Q: The target is a carboxymuconolactone decarboxylase family protein: MHKRKDEIIMEKVTNGFELFMTETNGVGQAFMDAIFQMSEKSALDKKTHELAYIAVLVSTKMYGGLPFHIHRATELGASKDEIKSAMLVSMPIVGIQVADALPYLTEMMEK

The starting minibinder is: SKEERIEELIKEILELWEAIKESNDPKEIVELTKQIIKAIKELKKVSAGDKKAEKIEKMLKYMPI

The predicted pose of the binder on its target:
């Protein structure tokens, strides 16, 4: 079941990302193009890149995106233990609070 | 139409992502993410696989929180 287009538009407040992409005279698109180019030019293979990205998300406490990247890493062949290791790699710098990310892995792996 | 379905899926993905930003519950965030993954999979199928869906997937990969 889906809502009509005009109802969806009326019910949603424009978020910051949407405004960034639509109201900045192309700055949003320039930014996204640069990020895509950085990804294509990376010397890391895709699996390694995702595991490094997970490490950054955990270190900066950006949990909203974490399940998506766990899924991406799994698609690229990362084992559950490799993902756990990436989530914990910054513990010597950031501290035990990086373990707060572990429930996201548990929940993502449940049936 | 095919194009209308593509736009519906993109809108759904963005709405789900917005809902993630408002949550701090791991179970809810994971549930919303699974719906996003399903929508991306359908988007790839409808769009002949790679241009729009890959762009959206890359946007989510790098823009989130």
């Amino acid at each position: 079941m889906h809502k009509r287009k005009d109802e969806i538009i009326m019910e949603k407040v424009t978020n910051g990302f949407e405004l960034f992409m639509t109201e900045t005279n192309g700055v949003g698109q320039a930014f996204m193009d640069a990020i895509f180019q950085m990804s294509e030019k990376s010397a890391l293979d895709k699996k390694t890149h995702e595991l490094a990205y997970i490490a950054v998300l955990v270190s900066t406490k950006m949990y909203g995106g974490l399940p998506f990247h766990i899924h991406r890493a799994t698609e690229l062949g990362a084992s559950k233990d490799e993902i756990k290791s990436a989530m914990l790699v910054s513990m010597p710098i950031v501290g035990i609070q990086v373990a707060d990310a572990l429930p996201y892995l548990t929940e993502m792996m449940e049936k | 139409s095919k194009e209308e379905r593509i736009e519906e899926l993109i809108k759904e993905i963005l709405e789900l992502w917005e809902a993630i930003k408002e949550s701090n519950d791991p179970k809810e965030i994971v549930e919303l993410t699974k719906q996003i993954i399903k929508a991306i999979k359908e988007l790839k199928k409808v769009s002949a696989g790679d241009k729009k869906a890959e762009k959206i997937e890359k946007m989510l990969k790098y823009m989130p929180i």

A: Every structure and outcome here is a computed prediction, with no experiment to confirm it.

Q: Would you expect the binder edit Pro64Ile to destabilise the complex?

A: No, the complex is predicted to be stabilised, and this candidate becomes the reference. Proline in the binder's tail only grazes target Met62 and Gly65. Isoleucine packs against target Phe68 and forms a backbone hydrogen bond to target His69, perhaps because it has the backbone NH that proline lacks.

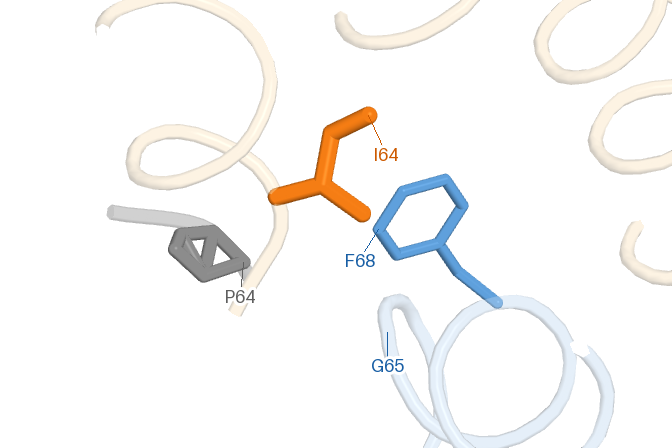
Pro64Ile beside target Gly65 and Phe68, with the old side chain gray, the new one orange and target residues blue. Throughout, dashed lines are the polar contacts of just the one model drawn; the text follows the consensus of the predictions, so the two can differ.

Q: Tell me plainly whether Glu7Arg, Ile40Trp and Leu60Arg together help or harm.

A: They harm predicted binding badly. Binder position 40 loses target Phe68, while position 7 has no steady contact either way. Arg60 still meets target Phe17 but brings charge to a hydrophobic contact. Either bulk or charge could be responsible.

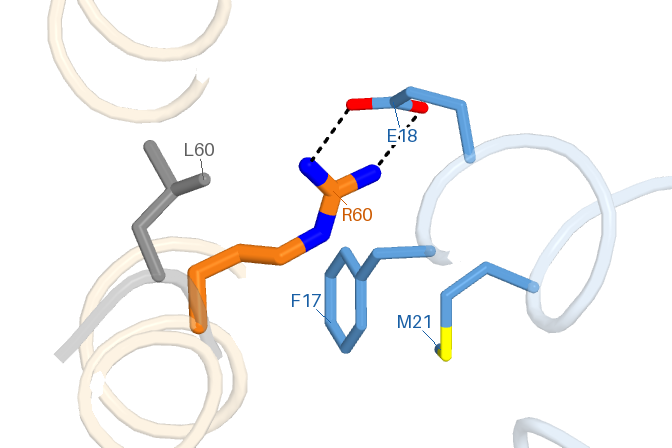
Leu60Arg with target Phe17, Glu18 and Met21.

Q: Would Gln35Arg, Met59Glu and Lys61Glu hurt how this binder sticks?

A: No, they are predicted to help, and all three join the reference. Binder Glu59 keeps target Met21 and Met32, adding Phe36 and a hydrogen bond to Gln29. Binder Glu61 stays on target Phe68, where its charge may suit nearby target Arg72. Binder position 35 remains off the interface. No single edit can take the credit.

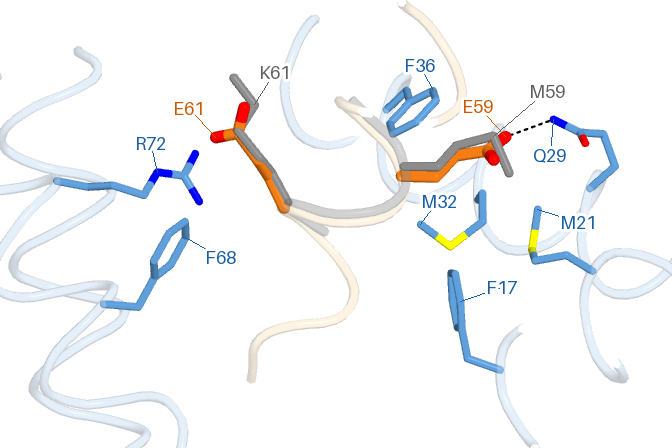
Met59Glu and Lys61Glu with target Phe17, Met21, Gln29, Met32, Phe36, Phe68 and Arg72.

Q: Before I put Ile65Pro on the order sheet, does it hurt?

A: Yes, predicted binding suffers. Both residues touch target Met62, but the backbone hydrogen bond to target His69 moves from binder Ile64 to Pro65. Binder Lys55 loses target Phe36, although binder Glu61 gains a salt bridge to target Arg72. Proline may constrain the tail awkwardly.

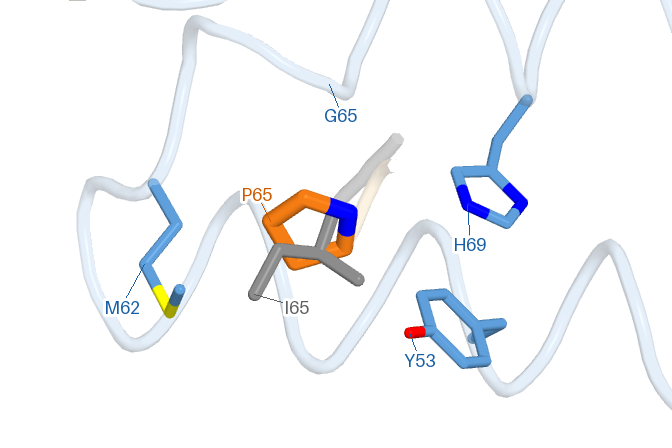
Ile65Pro with target Tyr53, Met62, Gly65 and His69.

Q: Summarise the consequence of Leu60Phe.

A: Greatly reduced binding is predicted. Leucine on the binder's third helix rests against target Phe17. With phenylalanine, the binder cannot be placed reliably, so crowding by the ring is only a guess.

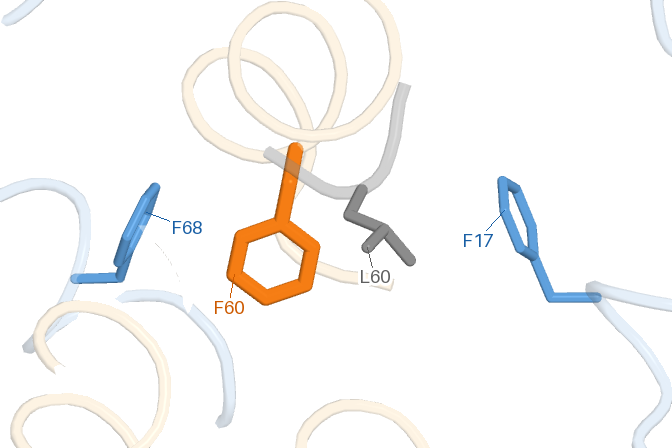
Leu60Phe laid onto the reference pose, with target Phe17 and Phe68.

Q: Would a candidate with Val30Arg, Ile37Ala and Leu60Phe bind more weakly than the reference, or more strongly?

A: Far more weakly, the prediction says. In the reference, binder Val30 contacts target Pro67, Glu107 and Met108, and binder Ile37 contacts target Phe68 and His71. This candidate has no trustworthy pose to compare. Leu60Phe is very damaging alone, so the other edits cannot be judged.

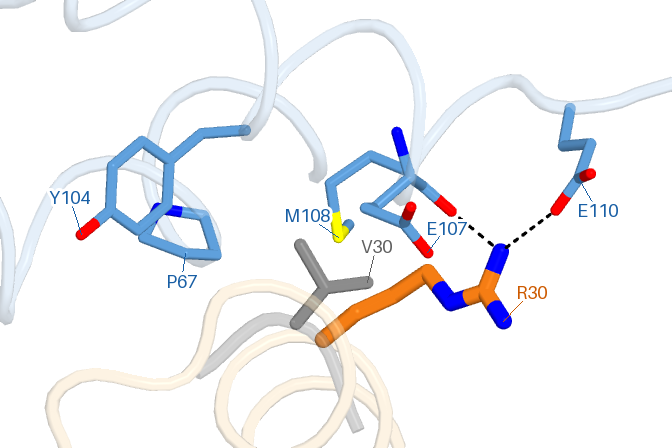
Val30Arg with target Pro67, Tyr104, Glu107, Met108 and Glu110.

Q: Would you expect Leu60Tyr to destabilise the complex?

A: Yes, severe destabilisation is predicted. Tyrosine gives up leucine's contact with target Phe17 and finds no steady replacement. The binder shifts, and its Ile65 leaves target Met62. Like phenylalanine, tyrosine may be too bulky here.

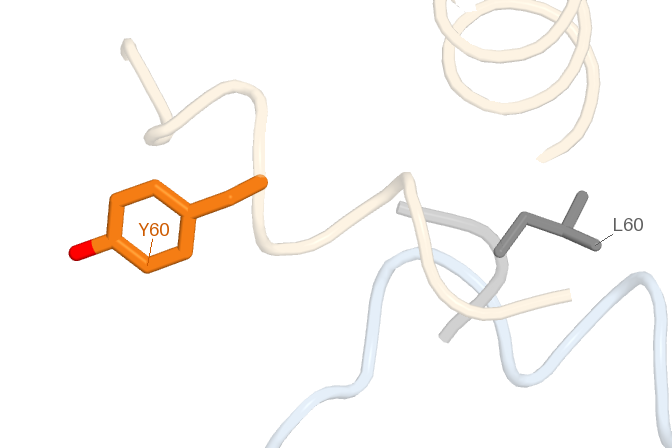
Leu60Tyr, with the reference binder laid onto the new pose.

Q: Plainly, do Leu14Arg, Glu61Phe and Ile65Leu help or harm?

A: They harm modelled binding greatly. Binder Leu14 lies against target Asn15, Phe17 and Glu18, whereas arginine only brushes Glu18. Binder Phe61 meets target Phe68 and Arg72, and Leu65 keeps target Met62, but the third helix loses contacts with target Phe17, Met21 and Phe36. The lost hydrophobic packing may explain the drop.

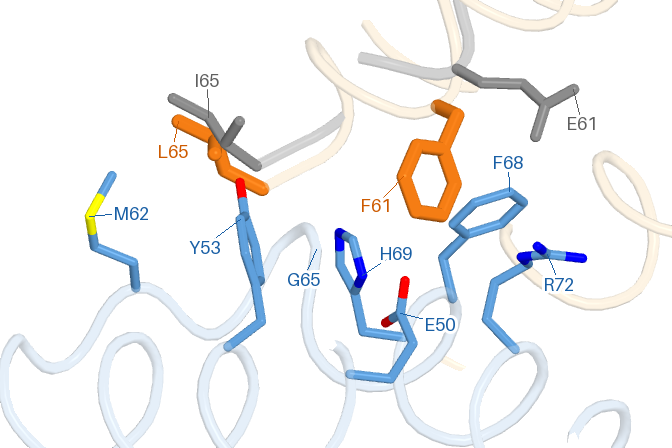
Ile65Leu and Glu61Phe with target residues including Met62, Phe68, His69 and Arg72.

Q: Would Ile37Gln hurt how the binder sticks?

A: Yes, it is predicted to hurt a lot. Glutamine touches target Phe68 and His71 just as isoleucine does, though binder Leu14 loses target Phe17. The contacts explain little, but burying a polar amide against those rings could be costly.

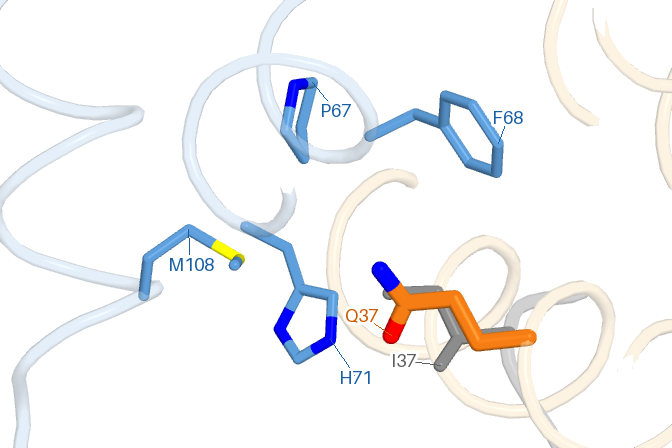
Ile37Gln with target Pro67, Phe68, His71 and Met108.

Q: Before I order Leu14Trp, does it hurt?

A: Yes, computed binding suffers. Tryptophan keeps target Asn15 and Phe17 and trades Glu18 for Gly16. More of the binder gathers around target Phe17, but its Lys55 loses target Asp33 and Phe36, and its Glu61 loses target Phe68. Accommodating the ring may disturb the third helix.

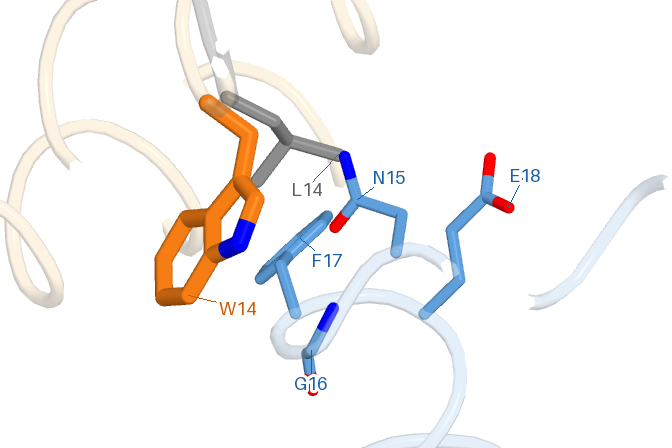
Leu14Trp with target Asn15, Gly16, Phe17 and Glu18.

Q: Summarise the consequence of Leu14Tyr, Pro26Trp and Glu59Tyr.

A: Reduced binding is expected. Binder Tyr14 keeps target Phe17 but swaps Asn15 and Glu18 for Val13. Trp26 reaches target Glu107, and Tyr59 hydrogen-bonds to target Asp33. Meanwhile, binder Lys27, Lys55 and Ile65 lose contacts, which may outweigh those gains.

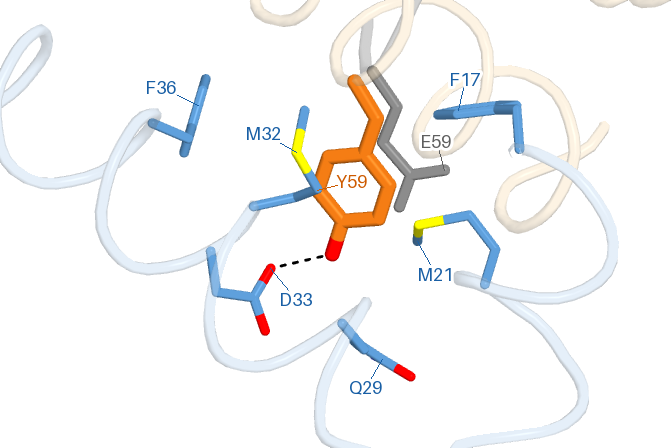
Glu59Tyr with target Phe17, Met21, Gln29, Met32, Asp33 and Phe36.

Q: Would Lys55Arg, Lys58Arg and Tyr62Ala make binding weaker or stronger?

A: Stronger, by prediction, and this candidate becomes the reference. Both arginines keep the lysines' packing against target Phe36, and Arg55 retains the salt bridge to target Asp33. Binder Ala62 touches target Met32, giving up tyrosine's contacts with target Ile35 and Phe36 and its hydrogen bond to Ser39. A small residue may let the helix settle better, though the arginines could also contribute.

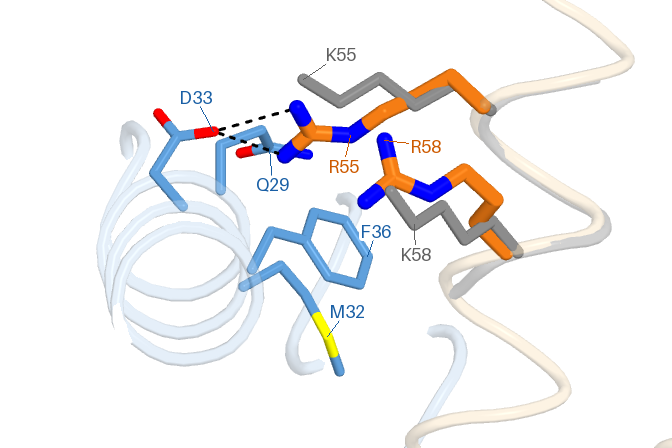
Lys55Arg and Lys58Arg with target Gln29, Met32, Asp33 and Phe36.

Q: Would you expect Ile37Gln to destabilise this new reference complex?

A: Yes, the predicted loss is again large. Target Phe68 and His71 stay in contact, while binder Ala62 loses target Met32. The same result in two backgrounds suggests that glutamine suits this patch poorly.

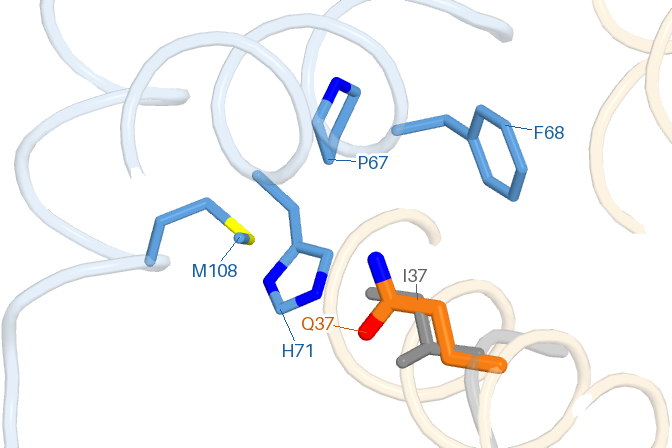
Ile37Gln with target Pro67, Phe68, His71 and Met108.

Q: Tell me plainly whether Trp17Leu, Pro26Trp and Thr33Trp help or harm.

A: They do great harm to predicted binding. Binder Trp17 covers target Gly64 and Gly65, where the lack of side chains leaves room for a broad ring, and leucine makes no lasting contact. Binder Trp33 keeps target Pro67 and Phe68, adding Gly65 and a hydrogen bond to the Gly64 backbone, and Trp26 adds target Glu107. However, binder Leu14 and Glu18 both lose target Asn15, suggesting a loosened first helix.

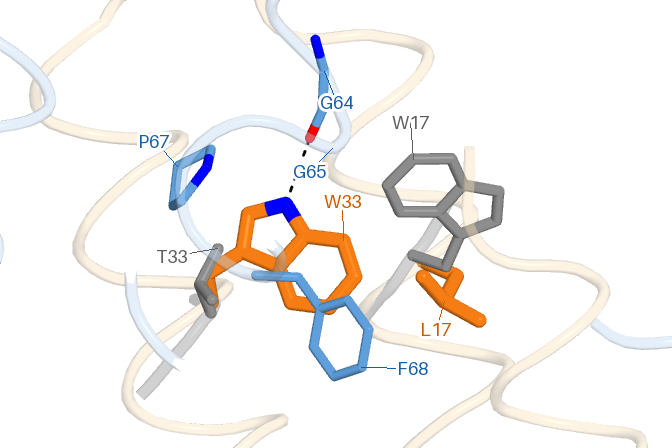
Thr33Trp and Trp17Leu with target Gly64, Gly65, Pro67 and Phe68.

Q: Would Ile20Tyr, Pro26Trp and Thr33Met hurt how it sticks?

A: Yes, they are predicted to hurt badly. Binder Tyr20 keeps target Gly64, Met33 keeps target Pro67 and Phe68, and Trp26 again reaches target Glu107. Yet binder Trp17 loses both target glycines, possibly displaced by its larger neighbours.

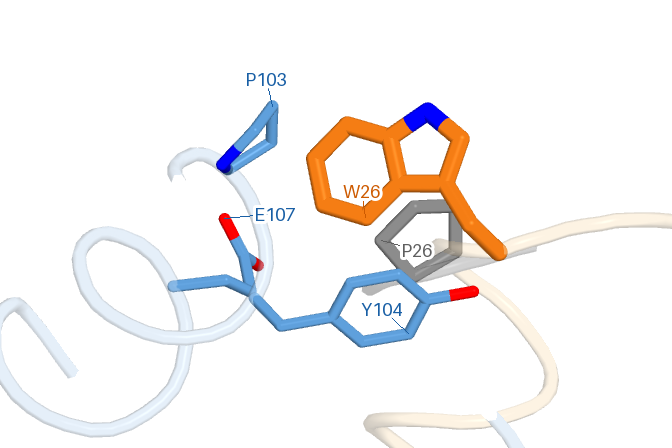
Pro26Trp with target Pro103, Tyr104 and Glu107.

Q: Before Glu18Tyr, Val30Thr and Ile37Leu go on the order sheet, do they hurt?

A: Yes, modelled binding suffers heavily. Binder Tyr18 trades a hydrogen bond to target Asn15 for packing against target Val13. The more polar Thr30 loses target Pro67, while Leu37 keeps target Phe68 and His71. Either loss could matter, as could leucine's different branching.

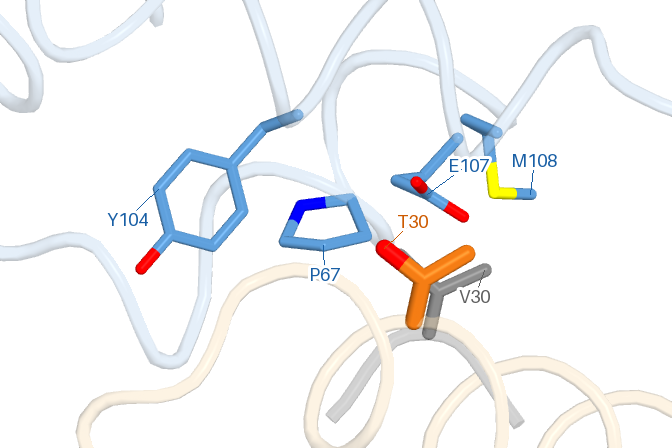
Val30Thr with target Pro67, Tyr104, Glu107 and Met108.

Q: Summarise the consequence of Leu14Ala, Asn24Phe and Ile65Leu.

A: Sharply reduced binding is predicted. Binder Ala14 loses target Phe17 and Glu18 and only skims target Asn15, whose hydrogen bond with binder Glu18 disappears. Binder position 24 hardly reaches target Tyr104 either way. Leu65 keeps target Met62 and adds a backbone hydrogen bond to target Gly65, apparently too little to compensate.

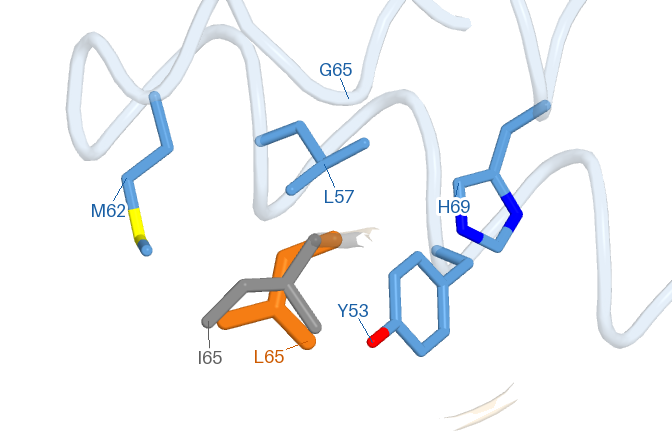
Ile65Leu with target Tyr53, Leu57, Met62, Gly65 and His69.

Q: Which design comes out best overall?

A: The reference carrying Gln35Arg, Lys55Arg, Lys58Arg, Met59Glu, Lys61Glu, Tyr62Ala and Pro64Ile. It is predicted to be far better than the start, with a confidently modelled interface.

Its sequence is: SKEERIEELIKEILELWEAIKESNDPKEIVELTKRIIKAIKELKKVSAGDKKAERIERELEAMII

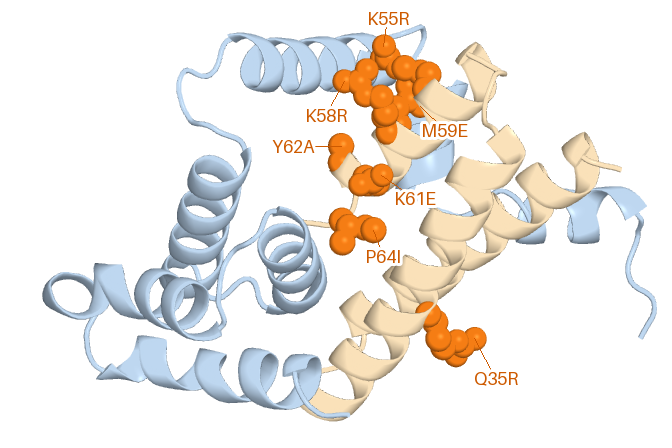
The final complex, with the target pale blue, the binder pale orange and side chains that differ from the start as orange spheres.

Q: What does this target want from a binder?

A: The predictions favor aliphatic side chains against the target's aromatic rings: binder Ile37, Ile40 and Ile64 around target Phe68, and binder Leu14 and Leu60 against target Phe17. They also favor a backbone hydrogen bond from binder position 64 to target His69.

On evidence from combined edits, they favor keeping binder Trp17 over target Gly64 and Gly65, binder Glu18 bonded to target Asn15, and compact residues at binder positions 26, 30 and 33. The preferred third helix has arginines at 55 and 58 beside target Phe36, Glu59 and a small Ala62 against target Met32, and salt bridges from Arg55 to target Asp33 and from Glu61 to target Arg72.

In the binder, they argue against aromatic rings at 60, glutamine at 37, tryptophan at 14 and proline at 65. They also disfavor adding bulk that gains new contacts at the expense of existing ones.